Variants of a minibinder against Pseudomonas AlgF

The target was the alginate biosynthesis protein AlgF from Pseudomonas.

Target sequence: MDKNNNGSFTANLYVNGLPVVLNQQRLKLKLRDPRITRRVQLEAETGLADKRASRLITLADHEDDKPLLFTFTAQGDSYAITVSLRGIYDQARLVIEPGTHDLLVSTTERSEFFSISKMGVLRATLIDFETGPAYIDLATESNQIPLYKTVINGMSVFKNVDPNLTGHTAFNNKPVIFVMKIIDKLPLSA

Starting binder sequence: NMSKMAANFFQAFYKQYKKEMEDNDEIDVEEFKKALANFKKLVDKVEKDEEGEDEELNKEADKAYDKLSKILLKFADELFGDDDEEAKKRRQ

The predicted pose of the binder on its target:
Amino acid sequence: MDKNNNGSFTANLYVNGLPVVLNQQRLKLKLRDPRITRRVQLEAETGLADKRASRLITLADHEDDKPLLFTFTAQGDSYAITVSLRGIYDQARLVIEPGTHDLLVSTTERSEFFSISKMGVLRATLIDFETGPAYIDLATESNQIPLYKTVINGMSVFKNVDPNLTGHTAFNNKPVIFVMKIIDKLPLSA
Amino acid sequence: NMSKMAANFFQAFYKQYKKEMEDNDEIDVEEFKKALANFKKLVDKVEKDEEGEDEELNKEADKAYDKLSKILLKFADELFGDDDEEAKKRRQ
Repeated sequence: MDKNNNGSFTANLYVNGLPVVLNQQRLKLKLRDPRITRRVQLEAETGLADKRASRLITLADHEDDKPLLFTFTAQGDSYAITVSLRGIYDQARLVIEPGTHDLLVSTTERSEFFSISKMGVLRATLIDFETGPAYIDLATESNQIPLYKTVINGMSVFKNVDPNLTGHTAFNNKPVIFVMKIIDKLPLSA
Repeated sequence: NMSKMAANFFQAFYKQYKKEMEDNDEIDVEEFKKALANFKKLVDKVEKDEEGEDEELNKEADKAYDKLSKILLKFADELFGDDDEEAKKRRQ
């Protein structure tokens, strides 16, 4: 089996110890906090009422929140990524929203494809990962730009736009380094 | 104000997820619509009380908001699925 015909796998992703999650998961957890202030409650409810905002990929508020399960479906040395959770976004695909370049999930759009880079390996595949967590970046195939993180109204948002090239962001903004924890390696199709 | 903003976002939630809510047998859309209608009536009364001196009306509006918010969270659970059980326990 060559490097470019690897199997698919499932994984969790983390940034700085925080799980990568779907924003509706984060917002629902906020609403369950009995000490929530009215202001925070309204902000979370507003986010849930916005179908676009609820689909954003973001960071959990707490390190021990349940991470989102991602399925990396191999297509050569790139991946279509879907999410596994209960509800209407189960098996939804990771996409980049036109115009904003935000990373979110969709049930109707074609999946974006991603390549994985780790130290010393561009376009890594399953055979490049040993047991245990790996430090990676993810680049979108549509423009070959790795994902960057920004903060909008206190919420992390991922984009496939280099903020240093837009002229409107702080210096030294670098691609996101995800910690990827592989959960299951999936069998190759026969 | 905050009450008007709250009514608007609950209405937006219904508009955004109407199809998904109607497609789910566990979701009582009429319960939500009744709670929203009641909340909107109270918001209108609160806005007409410019001095904000009717404390019983404000309490009634707060209760209606809390009821609607609980219904919304119940619907979010049905629409978006299970969350982190351990995080739920810490917050209870």

All structures and binding effects described here were predicted by computation, and none was measured.

Where Y65L was made, the binder's predicted affinity slipped below that of the starting design, which served as the baseline. In binder helix 3, Tyr65 had lain against target Arg38, Gln41 and Leu42 and hydrogen-bonded to Glu45. Leucine, shorter and without a hydroxyl, reached only Arg38 and Leu42, suggesting that tyrosine's length or polar tip mattered.

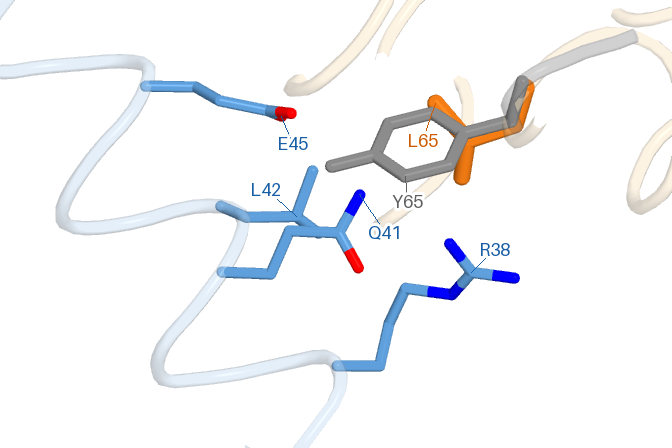
Y65L, with the old side chain in gray, the new one in orange, and target Arg38, Gln41, Leu42 and Glu45 in blue. Dashes in these pictures mark polar contacts in a single prediction; the description keeps to bonds found in a majority of the models.

L73W, when placed in the baseline, was predicted to be highly unfavorable to binding. Leu73 in binder helix 3 had rested against target Leu31 and Arg32. The variant could not be positioned reliably on the target, so its contacts were unknown, but the bulky indole may have been too large for the site.

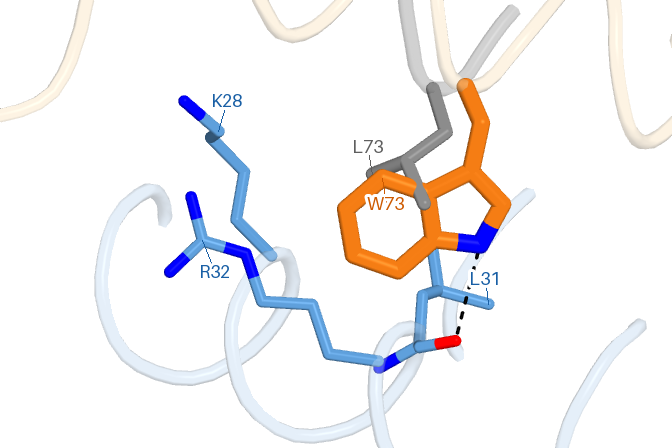
L73W, shown with target Lys28, Leu31 and Arg32.

Relative to the baseline, G81Y was predicted to disfavor complex formation. The backbone of Gly81, in a binder loop, had hydrogen-bonded to target Lys28. Tyrosine instead met target Arg86 through packing and a backbone hydrogen bond. The Lys28 bond passed to binder Phe80, and binder Leu73 lost touch with target Arg32. Glycine's backbone freedom may have allowed a better-fitting turn.

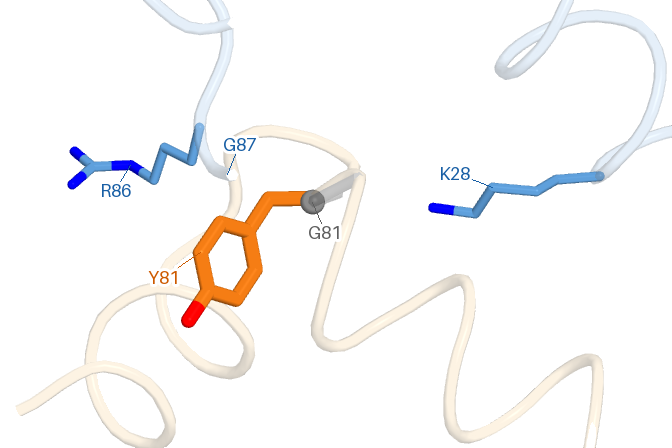
G81Y, shown with target Lys28, Arg86 and Gly87.

With D82Y in place, the binder underperformed the baseline in the predictions. Asp82, in the same binder loop, had only grazed target Arg86. Tyrosine leaned on target Arg32, while the salt bridge from binder Arg91 to target Asp65 disappeared. The new packing apparently did not repay that loss or the removal of a negative charge near the target's arginines.

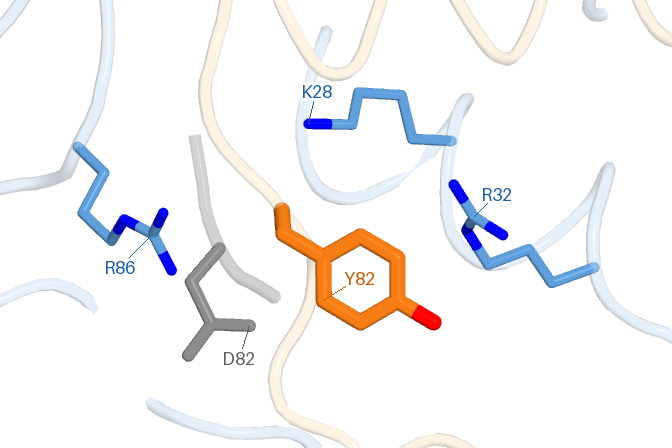
D82Y, shown with target Lys28, Arg32 and Arg86.

Where Y65F was made, computed affinity fell. The ring still touched target Arg38 and Gln41, but the Glu45 hydrogen bond and Leu42 contact were gone, although binder Asp83 gained contact with target Lys66. Both replacements for binder Tyr65 had lost the bond to Glu45, which pointed to a role for the hydroxyl that an aromatic ring alone could not fill.

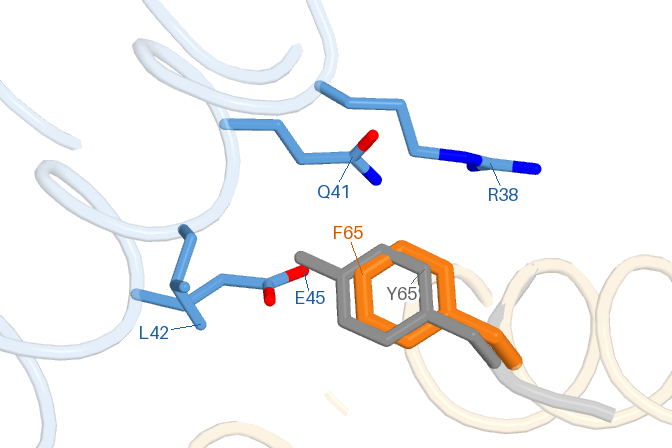
Y65F, shown with target Arg38, Gln41, Leu42 and Glu45.

In the model, F9K appeared strongly unfavorable to binding. Phe9 in binder helix 1 had covered target Leu42, Glu45 and Thr46, and the lysine variant gave no trustworthy bound arrangement. Although lysine could in principle pair with Glu45, this patch probably needed nonpolar cover and tolerated a buried charge poorly.

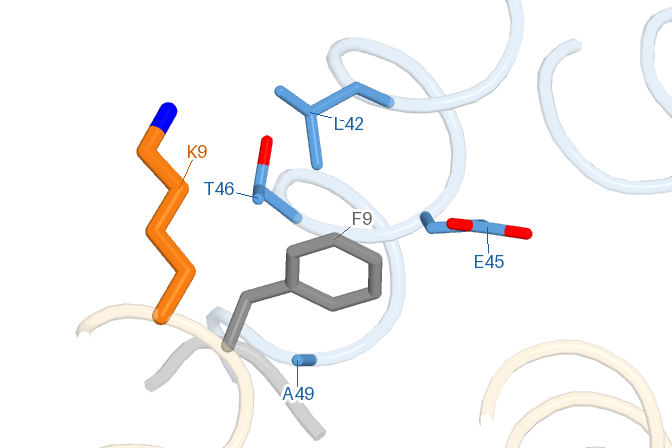
F9K, shown with target Leu42, Glu45, Thr46 and Ala49.

Compared with the baseline, Y17F was expected to disfavor association with the target. Tyr17 in binder helix 1 had hydrogen-bonded to target Ser54 and the Leu48 backbone while touching Ala49, Lys51 and Ile88. Phenylalanine retained only the Ala49 and Lys51 contacts. Binder Glu20 also parted from target Ile88, and binder Lys88 from target Arg32, so the cost could not be assigned to the hydrogen bonds alone.

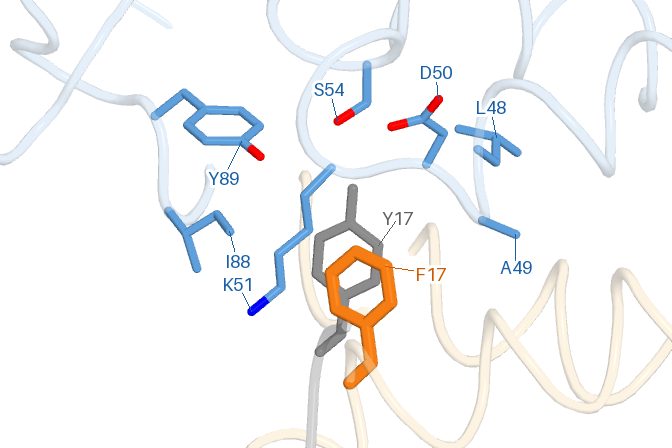
Y17F, shown with target Leu48, Ala49, Lys51, Ser54 and Ile88.

Carrying R91L, the binder fell short of the baseline in predicted binding. Arg91 in binder helix 4 had touched target Leu29, hydrogen-bonded to His62 and formed a salt bridge with Asp65. Leucine held no lasting contact with the target, presumably because it lacked arginine's reach and charge.

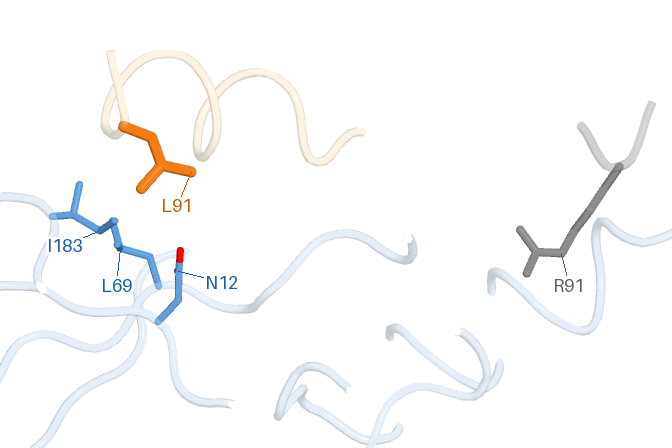
R91L, with the old binder laid onto the new pose and target Asn12, Leu69 and Ile183 drawn.

With Q16H, the binder's modelled affinity declined. Gln16 in binder helix 1 had packed against target Lys51 and bonded to it through its own backbone. Histidine kept that hydrogen bond and added one to the backbone of target Ala49, but lost the Lys51 packing, while binder Phe80 lost contact with target Leu48. The rigid ring may have gained its bond at the expense of the surrounding fit.

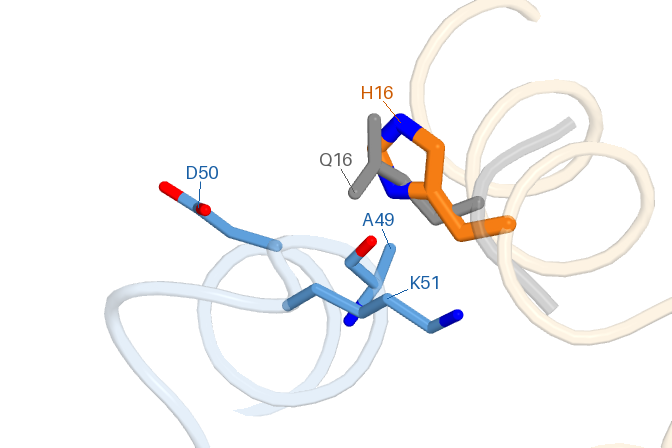
Q16H, shown with target Ala49, Asp50 and Lys51.

A76I, introduced into the baseline, was computed to be unfavorable to binding. Ala76 in binder helix 3 had sat against target Lys28. Isoleucine also reached target Leu48, and binder Ala6 met target Leu42. However, binder Tyr65 and Ser69 lost their hydrogen bonds to target Glu45, and Tyr65 left target Gln41. The branched side chain plausibly shifted the helix enough to disturb these distant contacts.

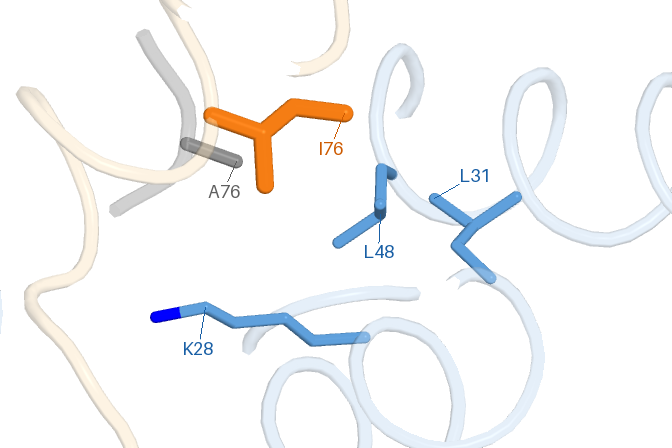
A76I, shown with target Lys28, Leu31 and Leu48.

Relative to the baseline, L72M was predicted to favor complex formation strongly. Leu72 in binder helix 3 had touched only target Glu45, whereas methionine extended to Leu48 and Ala49 as well. Its longer, unbranched chain probably reached nonpolar surface that leucine could not. Hydrogen bonds also appeared from binder Gln16 to the target Lys51 backbone and from binder Asp83 to target Gln25. This variant became the baseline.

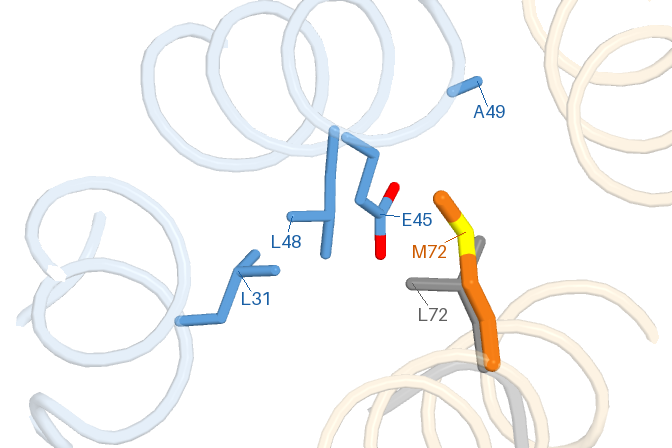
L72M, shown with target Leu31, Glu45, Leu48 and Ala49.

With Q16N added, the binder outperformed the new baseline in the predictions. Asparagine gave up glutamine's contact with target Asp50 and its bond to the Lys51 backbone, and bonded to the Ala49 backbone instead. Its other Lys51 contacts remained, and binder Tyr17 gained packing against Ala49. Histidine had made the same Ala49 bond in the earlier baseline without benefit, so the advantage may have lain in forming it with a compact side chain. Q16N was carried forward with L72M.

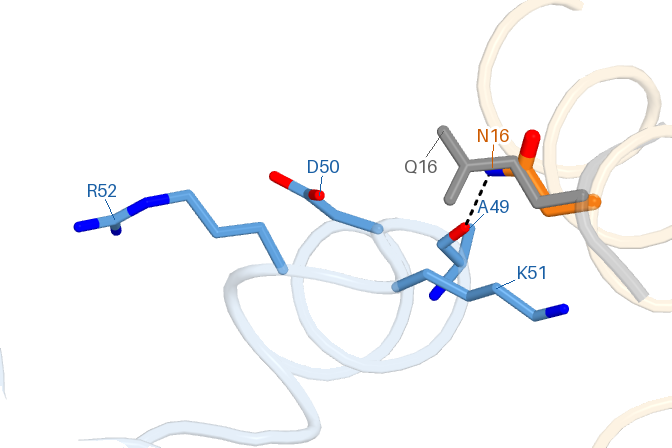
Q16N, shown with target Ala49, Asp50, Lys51 and Arg52.

Where M5L was made, predicted affinity was essentially preserved. Met5 in binder helix 1 had touched target Leu42, while leucine found no consistent partner, and binder Lys88 came near the similarly charged target Arg32. The methionine contact seemed to contribute little, and the mutation was not kept.

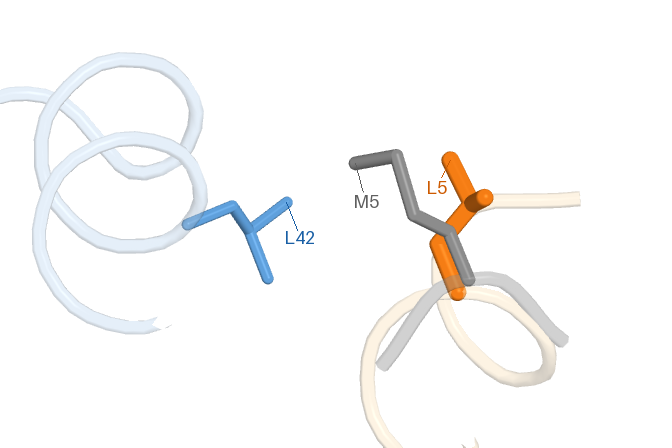
M5L, shown with target Leu42.

F9M, when placed in the baseline, was predicted to be favorable to binding. Methionine preserved the contacts of binder Phe9 with target Leu42, Glu45 and Thr46 and added Ala49. Binder Asp62 gained a salt bridge with target Arg38, while binder Tyr65 left target Leu42. Read alongside F9K, this suggested that a flexible chain suited the patch provided it was nonpolar. F9M joined the baseline.

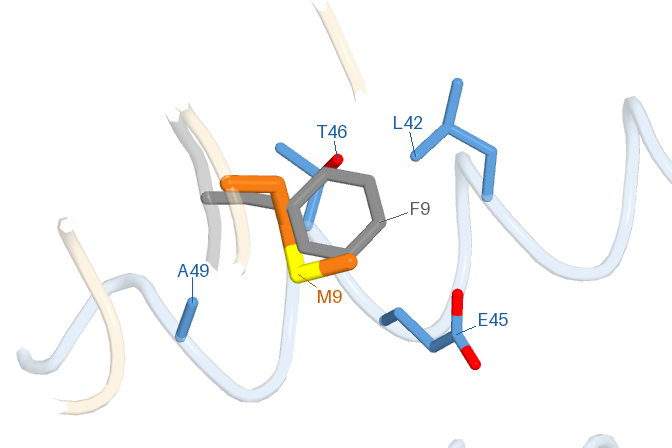
F9M, shown with target Leu42, Glu45, Thr46 and Ala49.

Against that baseline, F10M left modelled complex formation largely unaffected. At this position in binder helix 1, phenylalanine and methionine both merely brushed target Glu45. The exchange that had helped next door probably had too little target surface to act on here, and Phe10 stayed in the binder.

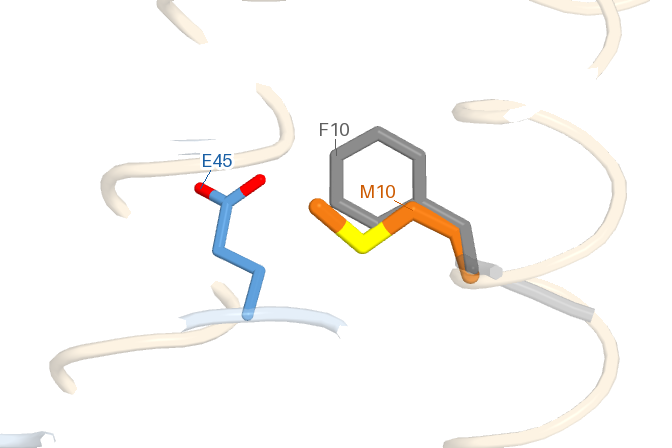
F10M, shown with target Glu45.

With M2S in place, the binder roughly matched the baseline in computed binding. Met2, at the start of binder helix 1, had lain against target Arg39 and Leu42, whereas the small serine only skimmed Leu42. Helix ends are often mobile, which might explain why this packing was dispensable. The baseline was unchanged.

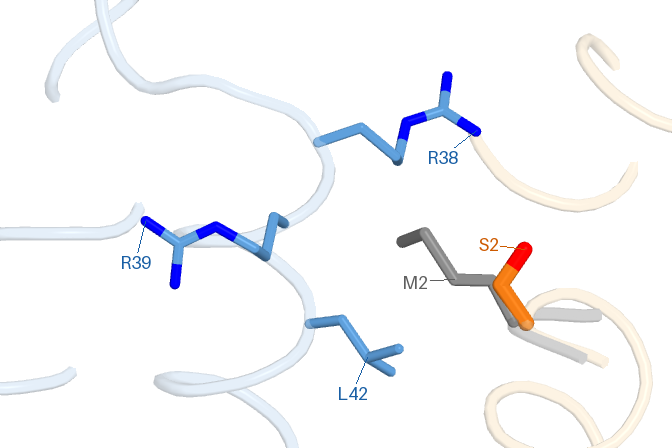
M2S, shown with target Arg38, Arg39 and Leu42.

Where F80Y was made, predicted affinity dropped. Phe80, at the end of binder helix 3, had nestled among target Gln24, Lys28, Leu48, Ile88 and Tyr89. Tyrosine kept these neighbors and added a hydrogen bond to the Leu48 backbone, but binder Tyr17 and Glu20 lost contact with target Ile88. Accommodating the hydroxyl seemingly cost more in nearby packing than the bond returned.

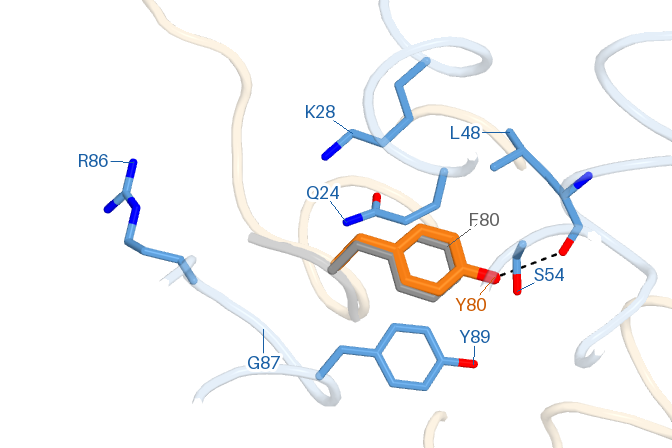
F80Y, shown with target Gln24, Lys28, Leu48, Ser54 and Tyr89.

Y17F, placed this time in the baseline carrying F9M/Q16N/L72M, appeared inconsequential for predicted binding and was not kept. The hydrogen bonds to target Leu48 and Ser54 vanished again, but now the ring held on to Ile88 as well as Ala49 and Lys51. Binder Leu73 also gained contact with target Lys28, and binder Arg91 a salt bridge with target Asp65. The retained packing or these gains may explain why a previously costly mutation was tolerated.

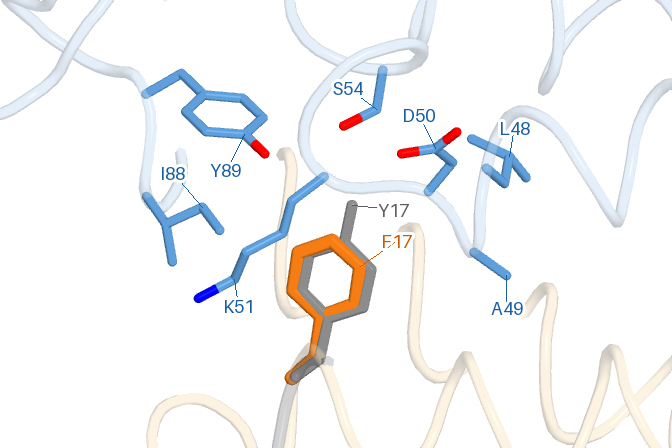
Y17F, shown with target Leu48, Ala49, Lys51, Ser54 and Ile88.

The best design overall was F9M/Q16N/L72M, which had a confidently modelled interface and was predicted to bind far better than the starting design.

Final binder sequence: NMSKMAANMFQAFYKNYKKEMEDNDEIDVEEFKKALANFKKLVDKVEKDEEGEDEELNKEADKAYDKLSKIMLKFADELFGDDDEEAKKRRQ

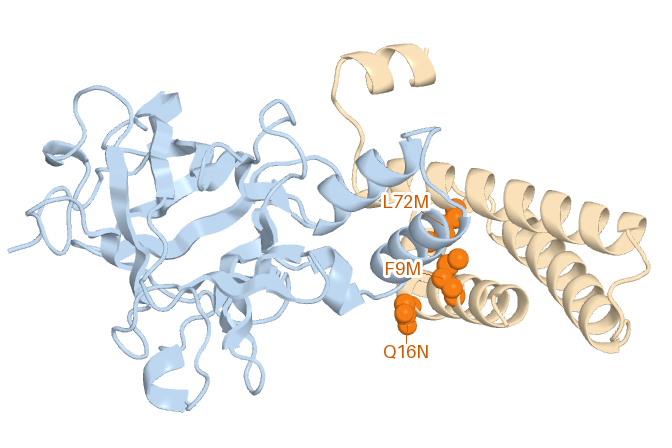
The whole final complex, with the target in pale blue, the binder in pale orange and the side chains that differ from the start as orange spheres.

Taken together, the predictions favored a binder whose helices 1 and 3 covered the target surface from Leu42 to Ala49 with flexible nonpolar side chains, notably methionine at binder positions 9 and 72. Around these, they favored a compact asparagine at binder position 16 to meet the target backbone, and tyrosine at 65 to bond with target Glu45. Near target Ile88, they preferred phenylalanine at binder position 80 and tyrosine at 17, although the value of that tyrosine's hydroxyl depended on the surrounding sequence. In the final model, binder Ser69 also bonded to target Gln41 and Glu45, and binder Glu20, Asp62, Asp66, Asp77, Asp82 and Asp83 paired with the target's lysines and arginines. Binder positions 2, 5 and 10 were indifferent to the mutations tried.

On the binder, the predictions argued against lysine at 9, histidine at 16, extra bulk at 73 or 76, and tyrosine at 80, 81 or 82. They also disfavored removing the hydroxyl at 65 and, at least in the starting design, replacing Arg91 with leucine. An added hydrogen bond or packing contact tended to help predicted binding only when the rest of the interface stayed largely in place.